Q: The target is a GDSL esterase/lipase from Triticeae, possibly a single domain of it, and the binder is a 76-residue miniprotein.

Target: MVQELIAEGAVDLIVPGVMPTGCFPVYLNMLDMPAHEYGARSGCIRQYNTFSWVHNAHLKRALEKLRPKYPNVRIIYGDYYTPVVQFMLQPEKFGFYKQLPRACCGAPGSVAKAAYNFNVTAKCGEPGATACADPTTHWSWDGIHLTEAAYGHIARGWLYGPFADQPIVQSS

Starting binder: MKLKVKLKFIGGNIAVVFVRDENDKIVEAYLLENPSKEEIKEIEENEGKASDEFIEKLKKYKKLELPKDKAVLEEL

Structure prediction before any mutation:
């Protein structure tokens, strides 16, 4: 809890939001939604992303209410949502493959959804699963977790912008 | 310009009412927590191009802050 950390002496806090789970290979593999529930450009499941976005909107409002109570503590919203949407829409900007969110480590699911490389019966680290040759070209590690490359892009966005409501690195 | 209304259920007895302009850009969003059958019916009867009077009635609901990132907004 943010207030408990402040009571323990924290003076800079980054409070992360949630990721757009509708973009994750695990859900894209496991769910069949009506066509209109997929983002026209991203292919993400709109309902799952809208739930995450509502959560993040509530979190941001809660942080706005806390800031006046702790004027000497810097409370920063860390955006996990926007960068993952950008990985889906502009993957080449980040060095990622253009086509679909493909898990680097996994196995093909059903024939119709093999491109996601997620299979609940052969998950990363299990027999039948293999890792891709270059994880830096994938934002999804295993269909559930991000790669180090993806986390790196997000972390730089928190440090220097634009994925925080104030950049962590500032000179005053 | 005539605004368009769409009700979207997102689980957990929570719904969002999206208000879009003629280009399908979201311009407002409202949160419905545990909406009544009557509230749902009223909104569903006004989905699509809605009167200015109905748009004004939506302001009784909690207004959600829209994402500032254009790509995120377009994908909701």
């Amino acid at each position: 809890m943010v207030q408990e950390l402040i009571a323990e002496g924290a003076v800079d806090l980054i409070v992360p939001g949630v990721m757009p789970t509708g973009c994750f290979p695990v859900y894209l593999n496991m769910l069949d939604m009506p066509a209109h529930e997929y983002g026209a450009r991203s292919g993400c499941i709109r309902q799952y992303n809208t739930f995450s976005w509502v959560h993040n909107a509530h979190l941001k409002r809660a942080l706005e209410k806390l800031r006046p109570k702790y004027p000497n503590v810097r409370i920063i919203y860390g955006d996990y949502y926007t960068p993952v949407v950008q990985f889906m829409l502009q993957p080449e900007k980040f060095g990622f493959y253009k086509q679909l969110p493909r898990a680097c480590c996994g196995a093909p699911g059903s024939v119709a959804k093999a491109a996601y490389n997620f299979n609940v019966t052969a998950k990363c680290g299990e027999p039948g699963a293999t890792a891709c040759a270059d994880p830096t070209t994938h934002w999804s590690w295993d269909g559930i977790h991000l790669t180090e490359a993806a986390y790196g892009h997000i972390a730089r966005g928190w440090l220097y912008g634009p994925f925080a409501d104030q950049p962590i690195v500032q000179s005053s | 310009m005539k605004l368009k209304v769409k009700l979207k259920f997102i689980g957990g007895n929570i719904a969002v009412v999206f208000v879009r302009d003629e280009n399908d850009k979201i311009v407002e969003a409202y949160l419905l927590e545990n909406p009544s059958k009557e509230e749902i019916k009223e909104i569903e009867e006004n989905e699509g191009k809605a009167s200015d009077e109905f748009i004004e009635k939506l302001k009784k609901y909690k207004k959600l802050e829209l994402p500032k990132d254009k790509a995120v907004l377009e994908e909701l």

How does this design sit?

A: All structures and binding changes here are computed, and none is confirmed by measurement. The binder's strands lie against a target helix, with Ile10 touching the target's Thr50, Phe51 and Val54, and Phe18 its Thr50 and Trp53. That tryptophan also meets the binder's Leu64, Leu66, Pro67 and Leu76. At the edges, binder residues Lys8 and Glu74 form salt bridges with the target's Glu37 and Arg41. Each mutant is compared with the template, the best design so far.

Q: What happens with glutamate in place of Lys62?

A: The mutant is predicted to bind better. In this binder loop, lysine lay against the target's Arg61, positive beside positive. Glutamate forms a salt bridge with it and hydrogen-bonds to the target's His58, while the binder's Leu31 gains contact with Val54. These additions probably help, and the mutant becomes the template.

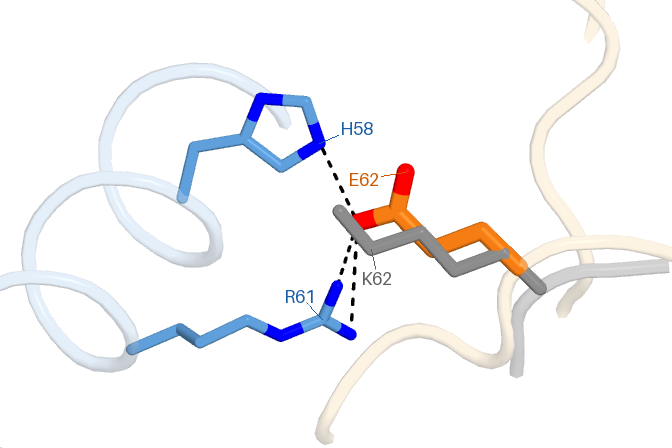
Glutamate in place of Lys62 beside the target's His58 and Arg61, with the old side chain gray, the new one orange and target residues blue. Only one of the repeated predictions is pictured each time, with dashes for its possible hydrogen bonds; the text counts only contacts that most of the models share.

Q: And asparagine in place of Phe18, with glutamate in place of Leu76?

A: Predicted affinity decreases sharply, and the mutant has no reliable placement on the target. Phe18, on the second strand, and Leu76, at the chain's end, both rested on the target's Trp53. Polar replacements plausibly cover that ring poorly, though their separate effects are unknown.

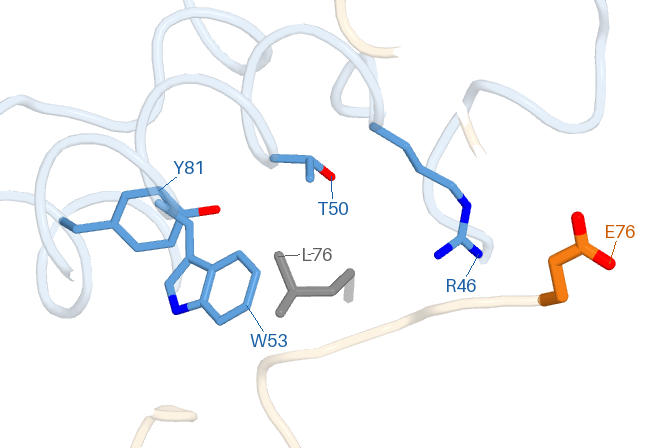
Glutamate in place of Leu76, overlaid on the earlier pose near the target's Arg46, Thr50, Trp53 and Tyr81.

Q: What about glutamine in place of Ile10?

A: It comes out behind in the prediction. Isoleucine on the first strand covered the target's Thr50, Phe51 and Val54, whereas glutamine finds no lasting partner. Some contacts form elsewhere, but the binder's Lys8 loses its salt bridge. This largely nonpolar patch seems to prefer a hydrocarbon side chain.

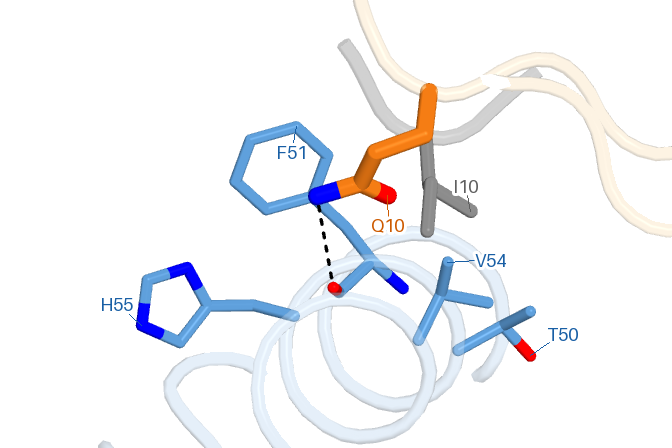
Glutamine in place of Ile10 near the target's Thr50, Phe51, Val54 and His55, with the old binder overlaid on the new pose.

Q: How does lysine in place of Ala29 fare?

A: The substitution is predicted to be severely damaging. Alanine, on the third strand, only grazed the target's Trp53, and with lysine the binding arrangement becomes uncertain. There may be too little room for a long, charged side chain.

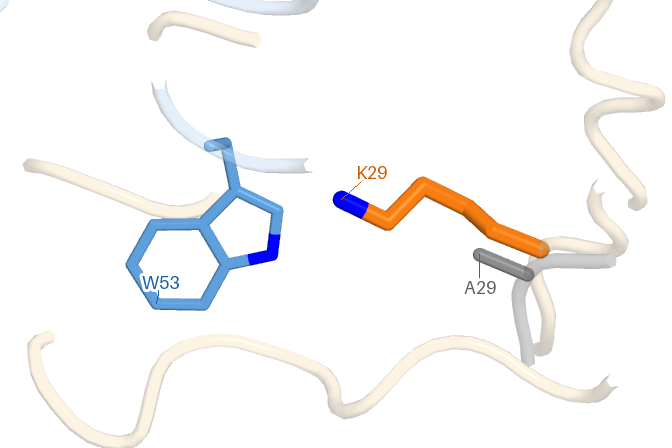
Lysine in place of Ala29, with the target's Trp53.

Q: Next is valine in place of Phe18, plus glutamine in place of Glu65.

A: This mutant is predicted to bind much worse. Valine merely brushes the target's Val54, giving up phenylalanine's hold on Thr50 and Trp53, and the binder's Ile10 slips off Thr50 and Phe51. Loop position 65 has only faint contacts before and after. Valine may be too short, but the glutamine could also contribute.

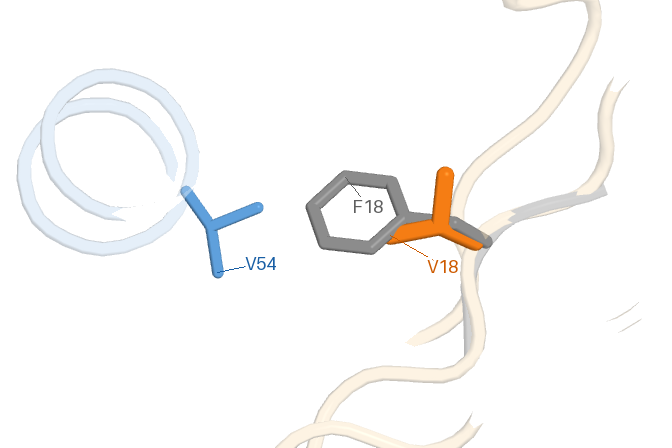
Valine in place of Phe18 near the target's Val54, with the old binder overlaid on the new pose.

Q: What follows from tryptophan in place of Pro67 and isoleucine in place of Asp69?

A: The pair comes out far behind in the prediction, and the binder shifts. Loop position 67 leaves the target's Trp53 for Pro162. Isoleucine moves onto Trp53, abandoning aspartate's contact with the target's Thr82 and hydrogen bond to Gln86. Either the added bulk or the missing polar anchor could be responsible.

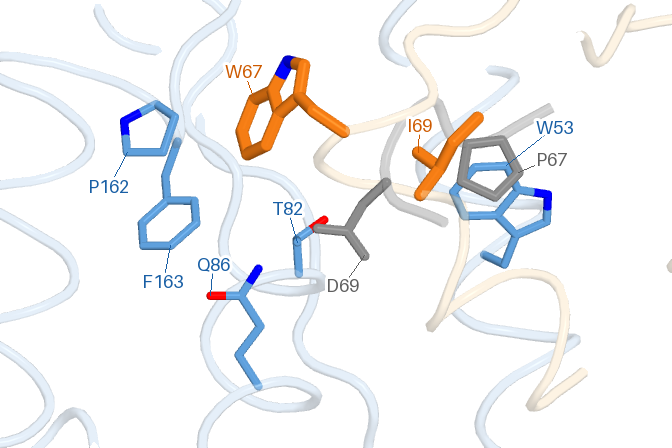
Tryptophan in place of Pro67 and isoleucine in place of Asp69, with the target's Trp53, Thr82, Gln86, Pro162 and Phe163.

Q: And leucine in place of Ile10, with proline in place of Glu62?

A: Predicted affinity decreases. Leucine touches the same three target residues as isoleucine, but proline cannot make glutamate's bonds to the target's His58 and Arg61. That makes proline the likelier cause, without clearing leucine.

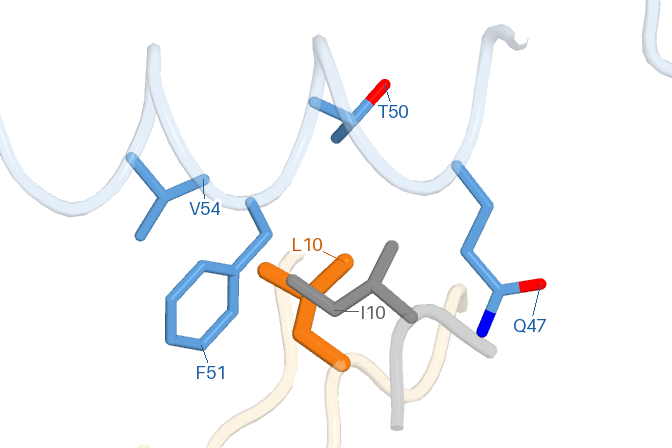
Leucine in place of Ile10 beside the target's Gln47, Thr50, Phe51 and Val54.

Q: What about lysine in place of Arg20 and lysine in place of Glu62?

A: The mutant is predicted to bind worse. Position 20, on the second strand, has no consistent target contact either way. Lys62 still lies against the target's His58 and Arg61 but loses the hydrogen bond and salt bridge. This reverses the first substitution, which probably accounts for the decline.

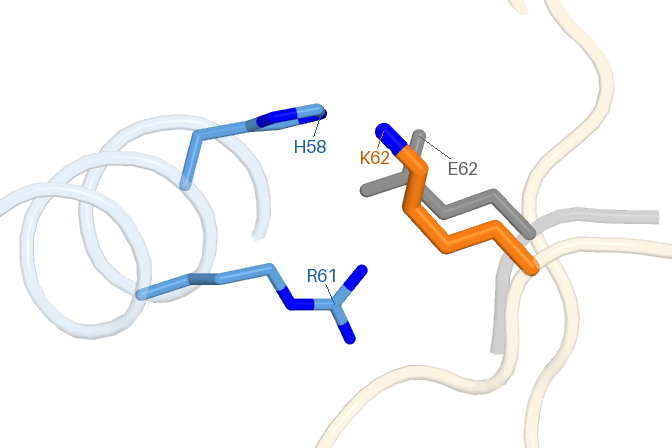
Lysine in place of Glu62 beside the target's His58 and Arg61.

Q: How about tyrosine in place of Phe9, with proline in place of Glu62?

A: This combination falls behind in the prediction. Phe9, on the first strand, skimmed the target's Gln47, and tyrosine makes no regular contact. Proline again forfeits glutamate's bonds, and the neighboring Lys63 loses its backbone hydrogen bond to the target's Arg61. Proline is the shared suspect, although it never appears alone.

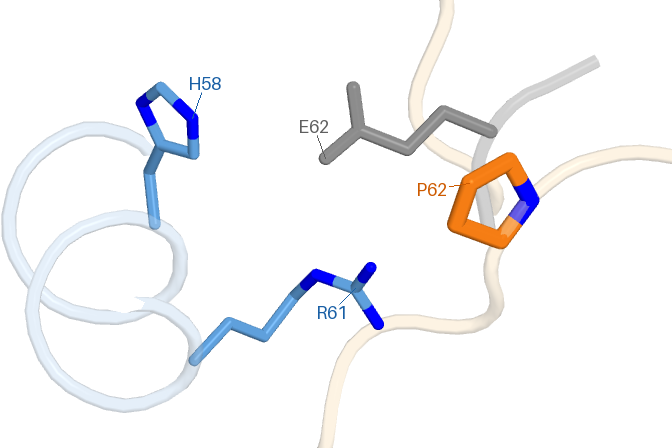
Proline in place of Glu62 beside the target's His58 and Arg61.

Q: What do arginine in place of Lys8 and valine in place of Leu73 do?

A: Together they are predicted to be advantageous. On the first strand, arginine keeps the salt bridge to the target's Glu37 and adds packing against Thr50 and Arg46, despite the latter's like charge. Position 73, in a binder helix, stays clear of the target, and the binder's Glu74 loses its salt bridge. Arginine's broader contact may explain the gain, though it is not isolated. Both substitutions enter the template.

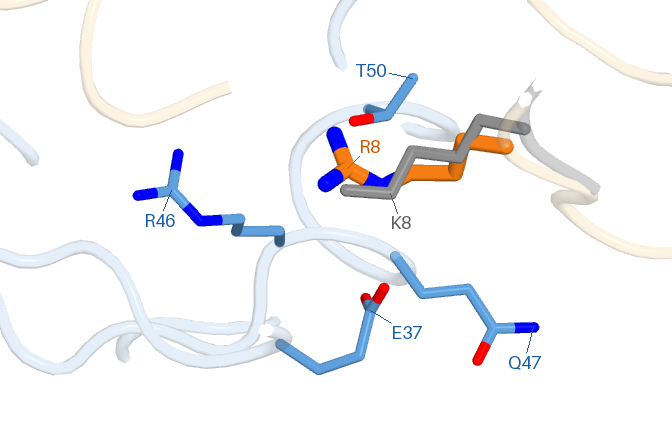
Arginine in place of Lys8 among the target's Glu37, Arg46, Gln47 and Thr50.

Q: Then methionine in place of Pro67, and aspartate in place of Glu74?

A: Predicted affinity increases. Methionine retains proline's contact with the target's Trp53 and also reaches Tyr81. Helical position 74 goes from a backbone hydrogen bond with the target's Arg46 to a glancing touch. A flexible nonpolar chain bridging two aromatic rings is a plausible benefit, although aspartate's share is unknown. This is the new template.

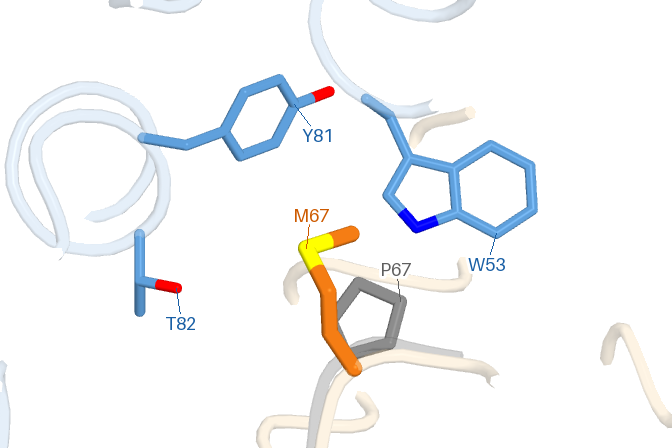
Methionine in place of Pro67 beside the target's Trp53, Tyr81 and Thr82.

Q: What of methionine in place of Lys6, with lysine in place of Arg20?

A: The pair is predicted to be tolerated, with no clear change. Lys6, on the first strand, hardly reached the target's His36, and Arg20 sat near its like-charged Arg46. Neither replacement engages the target steadily, suggesting little is at stake. The template stays.

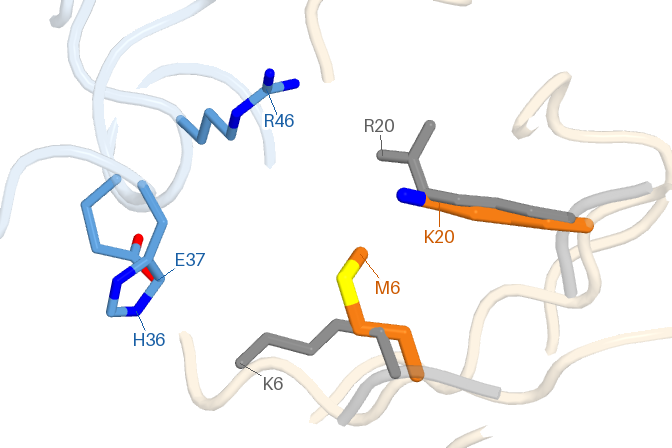
Methionine in place of Lys6 and lysine in place of Arg20, with the target's His36, Glu37 and Arg46.

Q: And valine in place of Ile10, with glutamate in place of Arg20?

A: Predicted affinity is about the same, so neither is kept. Valine holds the target's Thr50 and Phe51 but misses Val54. Glutamate removes a like-charge pairing with the target's Arg46 without forming a salt bridge, and the binder's Arg8 loses its bonds to Glu37 and Thr50. Gains and losses may cancel.

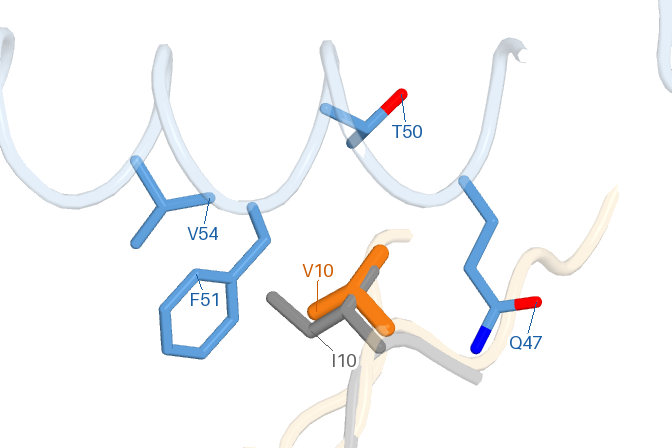
Valine in place of Ile10 beside the target's Gln47, Thr50, Phe51 and Val54.

Q: What happens with methionine in place of Glu65 and glutamine in place of Asp69?

A: The mutant is predicted to bind far worse. Methionine removes a like-charge pairing with the target's Glu64 but makes only faint contacts. Glutamine stays on the target's Thr82 yet loses the hydrogen bond to Gln86, and the distant binder residue Arg8 leaves Thr50. The lost bonds may matter, but the contacts do not fully explain so large a drop.

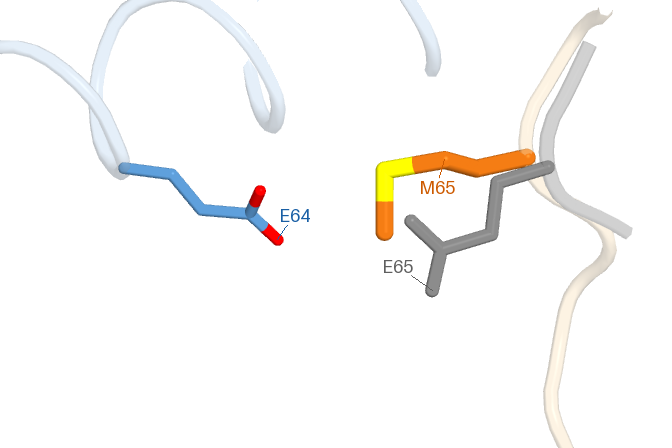
Methionine in place of Glu65 near the target's Glu64.

Q: How do arginine in place of Glu62 and isoleucine in place of Leu64 fare?

A: They come out about level in the prediction, leaving the template unchanged. Isoleucine rests on the target's Trp53 as leucine did. Arginine gives up the bonds to the target's His58 and Arg61 and brings like charges together. The contacts do not explain why this is tolerated, so simple charge matching cannot be the whole story at position 62.

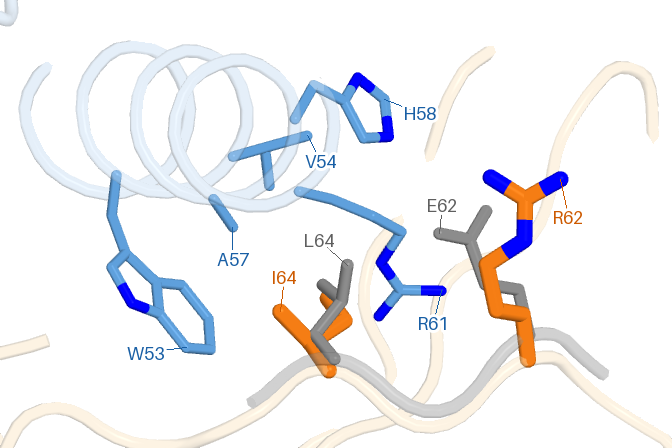
Arginine in place of Glu62 and isoleucine in place of Leu64, with the target's Trp53, Val54, Ala57, His58 and Arg61.

Q: Which design is best overall?

A: The template carrying Arg8, Glu62, Met67, Val73 and Asp74. It is predicted to bind far better than the starting design, with a confidently modelled interface.

Final binder: MKLKVKLRFIGGNIAVVFVRDENDKIVEAYLLENPSKEEIKEIEENEGKASDEFIEKLKKYEKLELMKDKAVVDEL

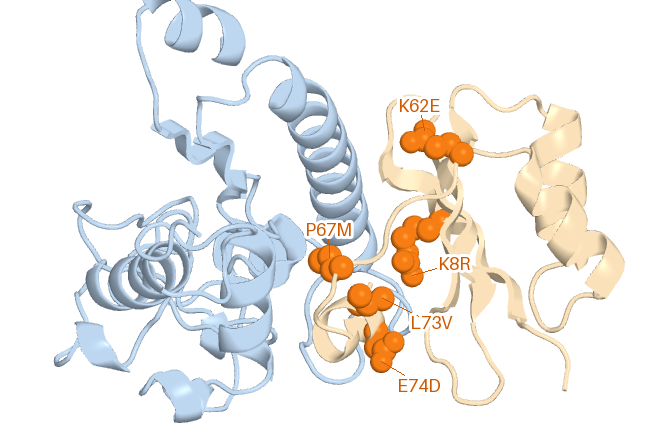
The whole final complex, with the target pale blue, the binder pale orange and side chains that differ from the start as orange spheres.

Q: What does this target want from a binder?

A: The predictions favor nonpolar cover for the target's Thr50, Phe51, Trp53 and Val54. On the binder, that means an aliphatic residue at 10, phenylalanine at 18, small alanine at 29, and nonpolar chains at 64, 66 and 76, with methionine at 67 extending to the target's Tyr81.

Around that core, they favor arginine at 8 facing the target's Glu37, glutamate at 62 facing His58 and Arg61, and aspartate at 69 facing Gln86, though arginine at 62 is tolerated alongside Ile64. The binder's Val72 and Glu75 also make extensive contacts but are never varied.

The clearest things to avoid are glutamine at 10 and lysine at 29 or 62. Evidence from paired substitutions also argues against shrinking Phe18, placing proline at 62, tryptophan at 67 or glutamate at 76, and replacing Glu65 or Asp69.